# Reading a minibinder interface on a peptidase M20 protein

The target is a peptidase M20 dimerisation domain-containing protein from Paenibacillaceae.

Target sequence: MAGAVVGEPTELRVVSATKGCARFAVETRGKAAHSSMPEEGDNAIYRMLAVLSYIRDREAPRLEGLSHPLCGRASISVGTIESGGQINIVPERCEIQVDRRILPGEQPDVVREQFKQALGAELPSDTVFEVRELLSDWALDTDPQAAIVREALQVAGKLRLATEAVGVPYGTDASKLQQLGGIPSIVFGPGSIAQAHSKHEWVDLEEVIQAAAFYATLAGVQSAE

Starting minibinder, 63 residues: SNYLFIIFKDKDYILAFAFERDEDDFDNGEYVGPLLYDKKKSKKLVDQGFPEELADKIIEILQ

Here is the predicted structure of the unmutated complex.
């Protein structure tokens, strides 16, 4: 059996669970017409109102009731909307881009397909729409009782670090190792995610030394001191 | 065999260290080699001792 530790900033916390993400576009199609006779067209922006209403009034409330003990709640958020090119033309397409944070145990492609099917059931039958994948990012879902987790927490205890596995709301490549590779994985490293993404990225040298001790101890390499 | 991987990755490189351990004894790992993979060049720069099939799997997953 294999196990993996991915070195990323976790403030020296053993991370066994993360959220993943499904990002997708929803496009409604309509029919162009001059705005002086809008009834000769089919306004794709107005078609998108039903999509947005479904997301805001049905999907988002449903997701507030869906949570994971280590990662918190799932979520759905519309980040962009784009339509039209000329004010005097009824637009024939409208597109939104959606960010759906998924929990351990969910799969991005399944979530997107279920969303597409549920949306189709809610919209008027004459609505032409498509759902297009933009990003699939799996959640890390390592069993808290897995050997890699138990060993990592034992090592943390020896080094006087925190001894509880935690979850974080952001993604990591450890989830790919687990979900695609079948390799039970955790994340552990010095520094914070906030500092790692700043213009003035830095890390505490003492934390780097502690992380090195963690990796060496977990690997079973005996240190002289 | 029972392996532990310690993996570091950024946009350009995958760096991994492999440790071979007894099936139920994780206290006595033995370092078996590094993997350094250049994602832009699609090339292993270092892979001495790293289990070849596992290196290829890790690269496929993480590149």
């Amino acid at each position: 059996m294999a196990g993996a530790v991915v070195g990323e900033p976790t403030e020296l916390r053993v991370v066994s669970a993360t959220k993943g993400c499904a990002r997708f576009a929803v496009e409604t199609r309509g029919k162009a017409a001059h705005s002086s006779m809008p009834e000769e067209g089919d306004n794709a922006i107005y078609r998108m109102l039903a999509v947005l209403s479904y997301i805001r009034d049905r999907e988002a409330p449903r997701l507030e009731g869906l949570s994971h003990p280590l990662c918190g709640r799932a979520s759905i958020s519309v980040g962009t909307i784009e339509s039209g090119g000329q004010i005097n033309i009824v637009p024939e397409r409208c597109e939104i881009q959606v960010d759906r944070r998924i929990l351990p145990g969910e799969q991005p492609d399944v979530v997107r397909e279920q969303f597409k099917q549920a949306l189709g059931a809610e919209l008027p039958s004459d609505t032409v729409f498509e759902v297009r994948e933009l990003l699939s990012d799996w959640a890390l879902d390592t069993d808290p009782q897995a050997a890699i987790v138990r060993e990592a927490l034992q090592v943390a205890g020896k080094l006087r670090l925190a001894t509880e596995a935690v979850g974080v709301p952001y993604g990591t490549d450890a989830s790919k190792l687990q979900q695609l590779g079948g390799i039970p994985s955790i994340v552990f490293g010095p520094g914070s995610i906030a500092q790692a993404h700043s213009k003035h990225e830095w890390v505490d040298l003492e934390e780097v030394i502690q992380a090195a001790a963690f990796y060496a101890t977990l690997a079973g390499v005996q240190s002289a001191e | 065999s029972n392996y532990l991987f310690i993996i570091f990755k950024d946009k350009d490189y995958i760096l991994a260290f492999a440790f071979e351990r007894d099936e139920d004894d994780f206290d006595n790992g033995e370092y078996v080699g590094p993997l350094l993979y250049d994602k832009k060049k699609s090339k292993k720069l270092v892979d001495q001792g790293f289990p070849e099939e596992l290196a290829d799997k890790i690269i496929e997953i993480l590149q």

The site centres on a target strand running from A2 to G7, which pairs with the binder's first strand through backbone hydrogen bonds. On one flank, target D173, K176, L177 and G181 meet the binder's helix. On the other, target E151, Y215, L218, A219 and V221 meet side chains from the binder's sheet and a loop.

All structures and binding outcomes here are computed, and none is measured. Each mutant carries swaps in the binder and is compared with the working design, the best one so far.

## 1. F5L/I61R

What happens with a smaller side chain on the pairing strand and a charged one on the helix?

Result: Predicted affinity is essentially unchanged, and the starting design stays. L5 preserves the backbone bonds to target G3 and V5, trading contact with A2 for I183. R61 still lies against target K176 and L177 and also reaches L180, plausibly using its long aliphatic stem. Nearby, binder L54 picks up target A2, while binder I7 and K57 lose some packing. Gains and losses may simply cancel.

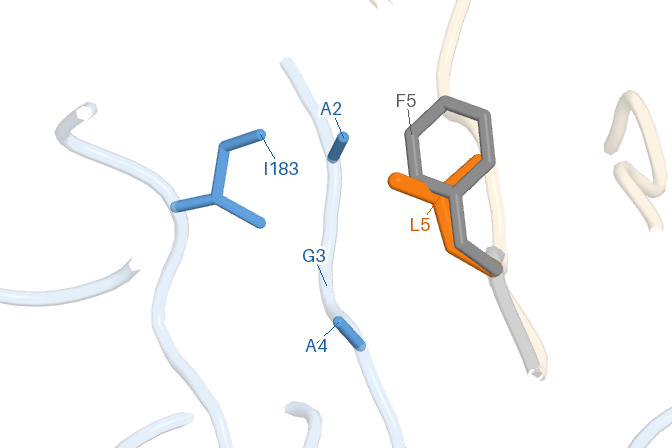
F5L beside target A2, G3, A4 and I183, with the old side chain gray, the new one orange and target residues blue. In every panel, a dashed line is a polar contact in that particular model; the text counts only contacts that most of the models share.

## 2. Y3R/R21H

Can the binder take an arginine at position 3 while exchanging the one at 21 for histidine?

Result: The mutant underperforms in silico and is set aside. Binder R21 forms a salt bridge with target E151 and a hydrogen bond to the L218 backbone. Histidine, shorter and mostly neutral, holds no steady contact. R3 also drops the backbone bond to target M1, so either swap could be responsible.

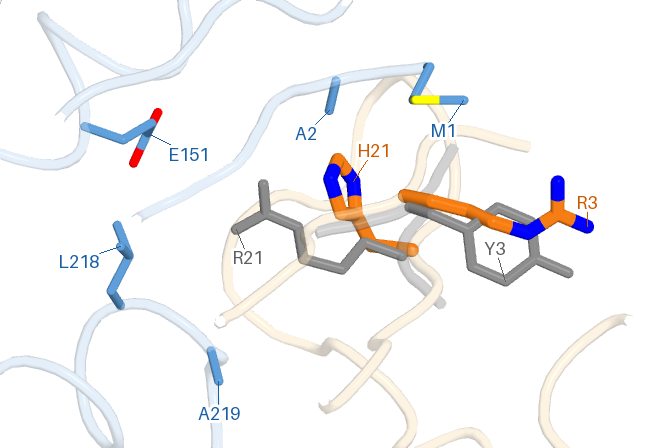
Y3R and R21H with target M1, A2, E151, L218 and A219.

## 3. L4F/I61M

How does the interface respond to phenylalanine on the strand and methionine on the helix?

Result: Predicted affinity decreases, so neither swap is kept. F4 retains leucine's contacts with target L218 and A219 and adds G3, A4, V5 and I148. M61 extends to target L180 and G181. Yet binder Y3 loses its backbone bond to target M1, and binder F5 leaves A2. The ring may crowd the paired strands, a reminder that touching more residues need not mean fitting better.

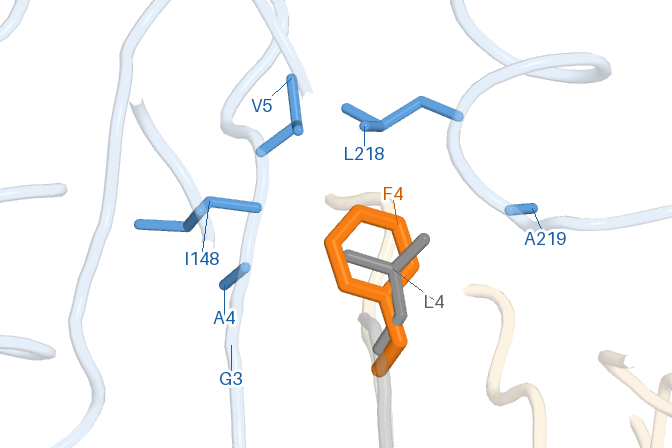
L4F among target G3, A4, V5, I148, L218 and A219.

## 4. I7Y/G29L

What follows when an isoleucine and a glycine both become larger?

Result: This pair is predicted to diminish binding and is dropped. Y7 keeps the backbone pairing with target V5 and G7, but exchanges isoleucine's hydrophobic contact with L177 for contacts with V6 and D173, including a hydrogen bond to D173. L29 rests on target A219, and binder F5 shifts toward target L177 and I183. The polar bond may be a poor trade for the original packing, though filling the space at 29 could also carry a cost.

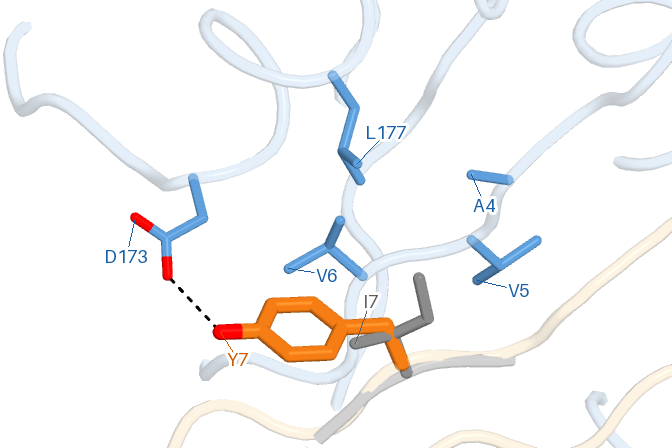
I7Y near target V5, V6, D173 and L177.

## 5. N28M/I61L

Does it matter if a loop asparagine becomes methionine and a helix isoleucine becomes leucine?

Result: Predicted affinity holds about level, and the working design stands. Binder residue 28 only grazes target G220 in either form. L61 stays on target L177, giving up K176 for L180 and G181, while binder I7 slips off L177. Position 61 appears to accept several side chains with enough hydrocarbon to cover this patch.

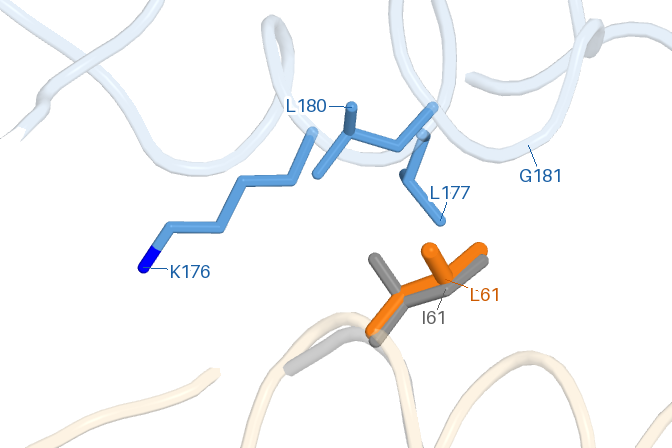
I61L against target K176, L177, L180 and G181.

## 6. N2G/L4A

What if two side chains at the start of the pairing strand are trimmed?

Result: Predicted affinity falls, and the mutant is discarded. Binder N2 lies against target M1 and hydrogen-bonds to its backbone, whereas glycine hardly reaches it. Alanine at 4 loses leucine's hold on target L218 and A219. Both swaps remove contacts, so their shares of the loss cannot be separated.

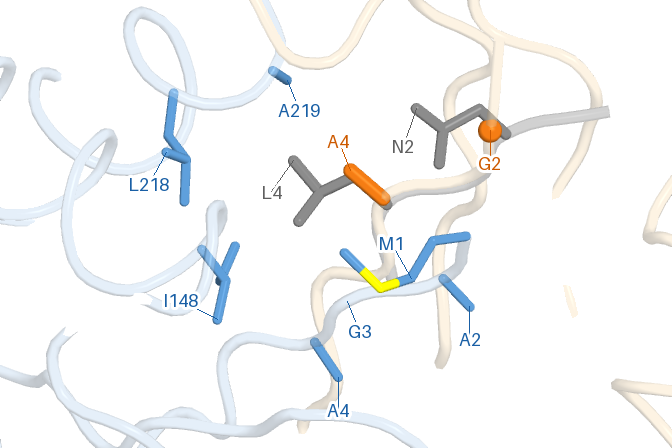
L4A and N2G with target M1, A2, G3, L218 and A219.

## 7. Y3R/R21M

How does arginine at 3 fare when paired with methionine at 21?

Result: The combination underperforms in silico and is not carried forward. This time R3 keeps its backbone bonds to target M1 and G3, although binder F5 loses target A2. M21 touches target A219 but can supply neither the E151 salt bridge nor the bond to the L218 backbone. Losing those polar links is a plausible cause here and in mutant 2, but both also carry Y3R.

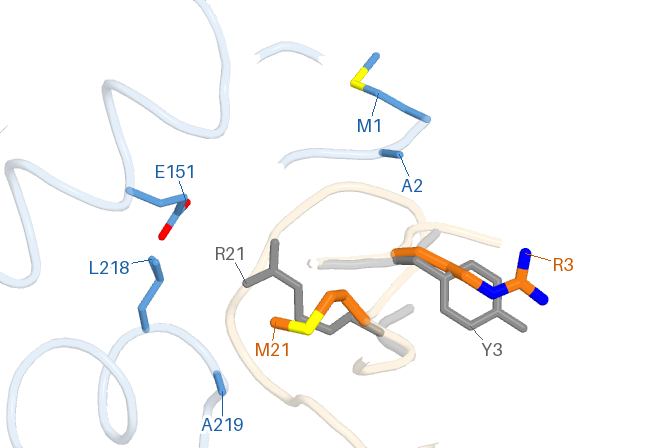
Y3R and R21M with target M1, A2, E151, L218 and A219.

## 8. Y3A/F5H

What becomes of the pairing strand when its tyrosine turns to alanine and its phenylalanine to histidine?

Result: Predicted affinity decreases sharply, leaving the working design in place. The complex cannot be modelled reliably, so there are no new contacts to read. Originally, both positions pair with the target strand, and binder F5 covers target A2 and A4. Since leucine at 5 is tolerated in mutant 1, histidine's polarity is one suspect, and the loss of bulk at 3 is another.

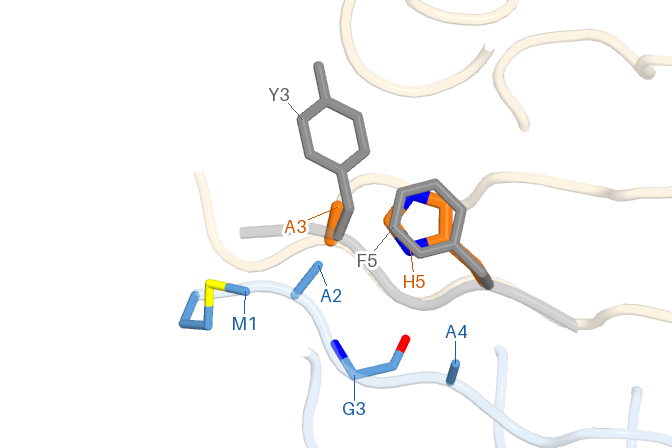
F5H and Y3A beside target M1, A2, G3 and A4.

## 9. Y3L/D27S

And if position 3 takes leucine while a loop aspartate becomes serine?

Result: The pair is predicted to boost binding, and this mutant becomes the working design. L3 maintains the backbone bonds to target M1 and G3, and S27 only brushes target G220. The new contacts arise elsewhere: binder R21 settles against target A219, while binder E23 meets target A147 and forms a salt bridge with R150. Removing the charge at 27 may let the loop reposition, but neither swap is tested alone.

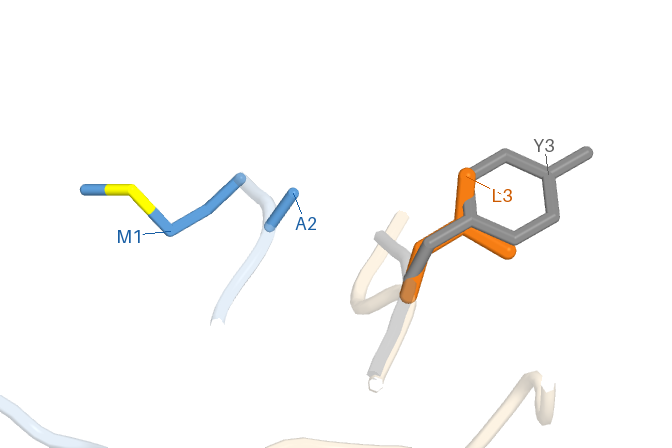
Y3L next to target M1 and A2.

## 10. F26I/L54K

What is the effect of a smaller hydrophobe in the loop and a lysine on the helix?

Result: Predicted affinity rises, and both swaps join the working design. In the preceding model, binder F26 spreads across target E151, Q154, V155 and L218, whereas I26 touches only E151. Binder E23 and D24 lose their salt bridges to target R150, and residue 54 has no steady target contact before or after. These contacts do not explain the gain.

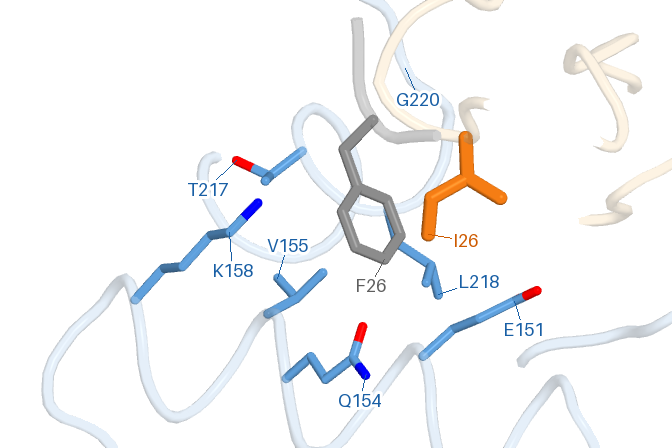
F26I with target E151, Q154, V155 and L218.

## 11. F19I/I26L

Can isoleucine stand in for phenylalanine at 19, with leucine at 26?

Result: Predicted affinity falls steeply, and neither swap survives. L26 touches target E151 just as I26 does. Binder F19, however, spans target A219 and V221, and isoleucine reaches only A219. Binder R21 also loses target A219, and binder G29 loses the backbone bond it makes with target G220 in the working design. The ring at 19 may brace this whole edge, though a contribution from I26L cannot be excluded.

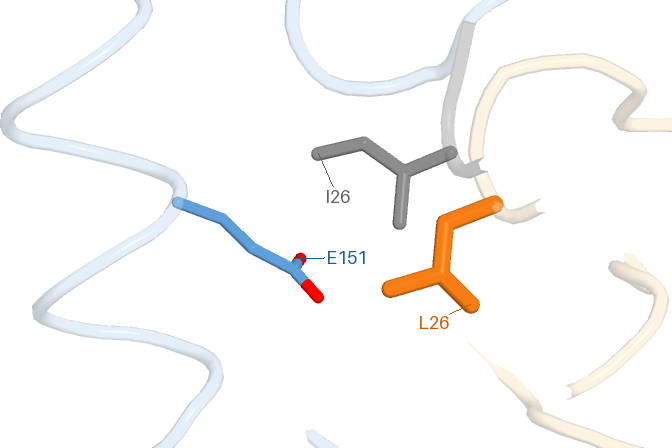
I26L beside target E151.

## 12. L3Y/S27D

What happens when positions 3 and 27 return to their starting residues, with I26 and K54 in place?

Result: The reversal underperforms badly in silico, so L3 and S27 stay. Y3 loses leucine's contact with target A2 and the backbone bond to M1. D27 gains a salt bridge to target K158, and binder N2 bonds to the target M1 backbone, but these evidently do not compensate. This agrees with mutant 9 in favoring the L3/S27 pair, still without separating its members.

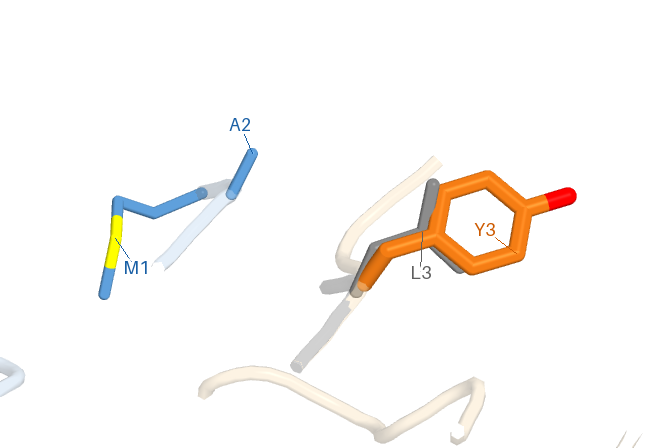
L3Y next to target M1 and A2.

## 13. L4Y/F19E

How do a tyrosine at 4 and a glutamate at 19 suit the surface around target A219?

Result: These swaps are predicted to diminish binding greatly and are rejected. No trustworthy bound arrangement emerges. In the working design, binder L4 and F19 together cover target L218, A219 and V221. A bulky phenol and a negative charge are probably ill suited to that nonpolar patch, and either could account for the drop.

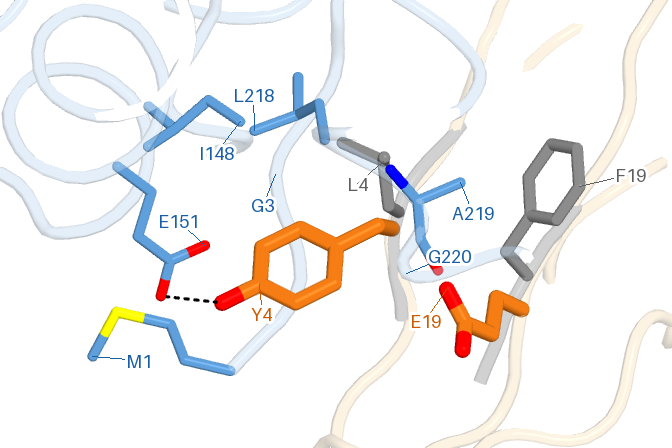
L4Y and F19E with target G3, I148, L218, A219 and G220.

## 14. G29S/L62H

What do serine on the third strand and histidine near the end of the helix bring?

Result: Predicted affinity decreases by a wide margin, and the working design is retained. S29 hydrogen-bonds to the target A219 backbone, replacing glycine's backbone pairing with G220. H62 still meets target D173 and L177, but offers a more polar surface than leucine. Binder K9 gains a salt bridge to target E8, while binder R21 loses target A219 and binder K57 loses its bond to target G181. Both flanks seem disturbed. Together with mutant 4, this hints that position 29 prefers glycine.

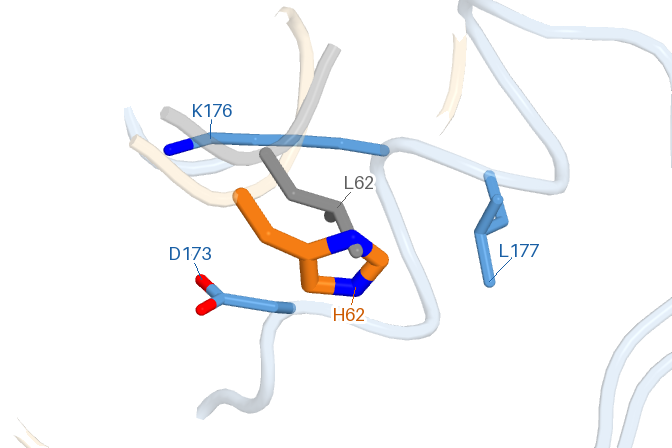
L62H against target D173, K176 and L177.

## 15. I7L/K9Q

Do two conservative swaps at the far end of the pairing strand register?

Result: Predicted affinity falls, so I7 and K9 remain. L7 reproduces the backbone bonds to target V5 and G7 and the contact with L177. Q9 still reaches target D173, but a neutral hydrogen bond replaces lysine's salt bridge. The lost charge pair is the likelier cause, although leucine also favors strands less than isoleucine does.

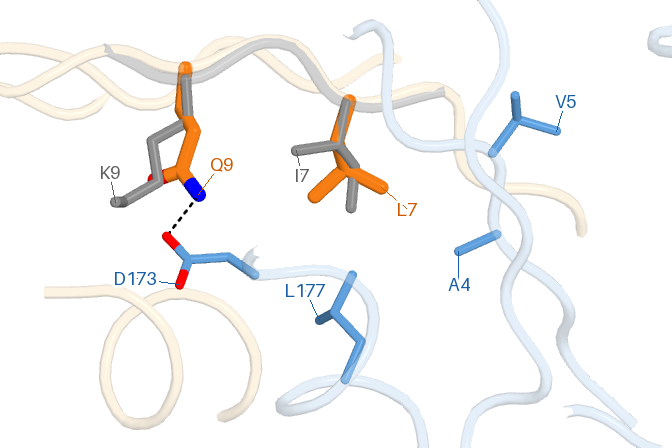
I7L and K9Q with target A4, V5, D173 and L177.

## 16. L3M/I6L

What about exchanging one hydrophobe for another at positions 3 and 6?

Result: Predicted affinity hardly moves, and the working design is unchanged. M3 matches leucine's backbone bonds to target M1 and G3 and its contact with A2. L6 stays against target Y215 and adds V5. Both positions appear tolerant of similar nonpolar side chains.

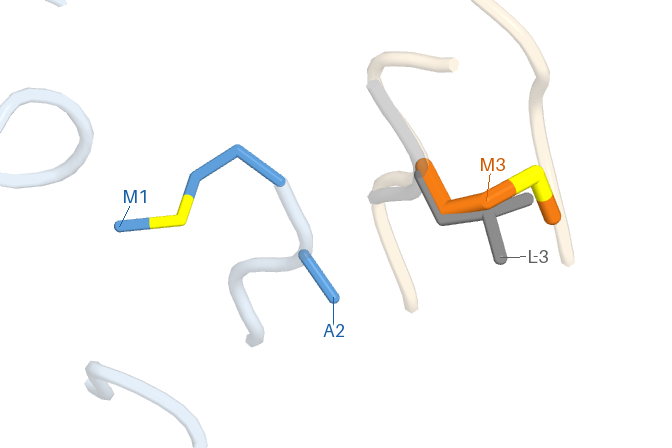
L3M next to target M1 and A2.

## What the target wants from a binder

The best design is mutant 10, carrying Y3L/F26I/D27S/L54K. Its predicted affinity is far above that of the start, and its interface is modelled with confidence.

Final sequence: SNLLFIIFKDKDYILAFAFERDEDDISNGEYVGPLLYDKKKSKKLVDQGFPEEKADKIIEILQ

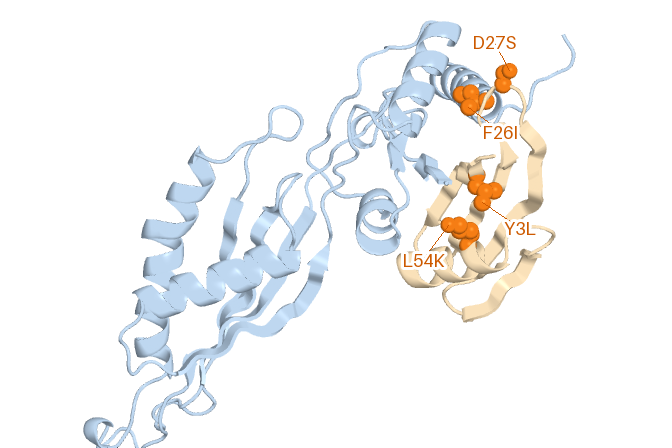
The whole final complex, with the target pale blue, the binder pale orange and side chains that differ from the start as orange spheres.

The predictions favor a strand whose positions 3, 5 and 7 pair with the target backbone from M1 to G7. Its side chains should be nonpolar: leucine or methionine at 3, leucine at 4, phenylalanine or leucine at 5, and isoleucine at 7. Binder I6 or L6, along with F8, covers target Y215.

On one flank, the models prefer F19 over target A219 and V221, with G29 pairing to target G220. On the other, binder I61 and L62 cover target L177, position 61 being fairly forgiving, and binder K57 bonds to target G181. Positive charges at binder K9 and R21 suit target D173 and E151. S27, I26 and K54 accompany the predicted gains, without clear contacts to explain them.

The predictions argue against enlarging or trimming L4, replacing F19 or G29, removing either positive charge, and putting histidine at 5 or 62. Because every swap comes with a partner, these preferences for single positions remain inferences.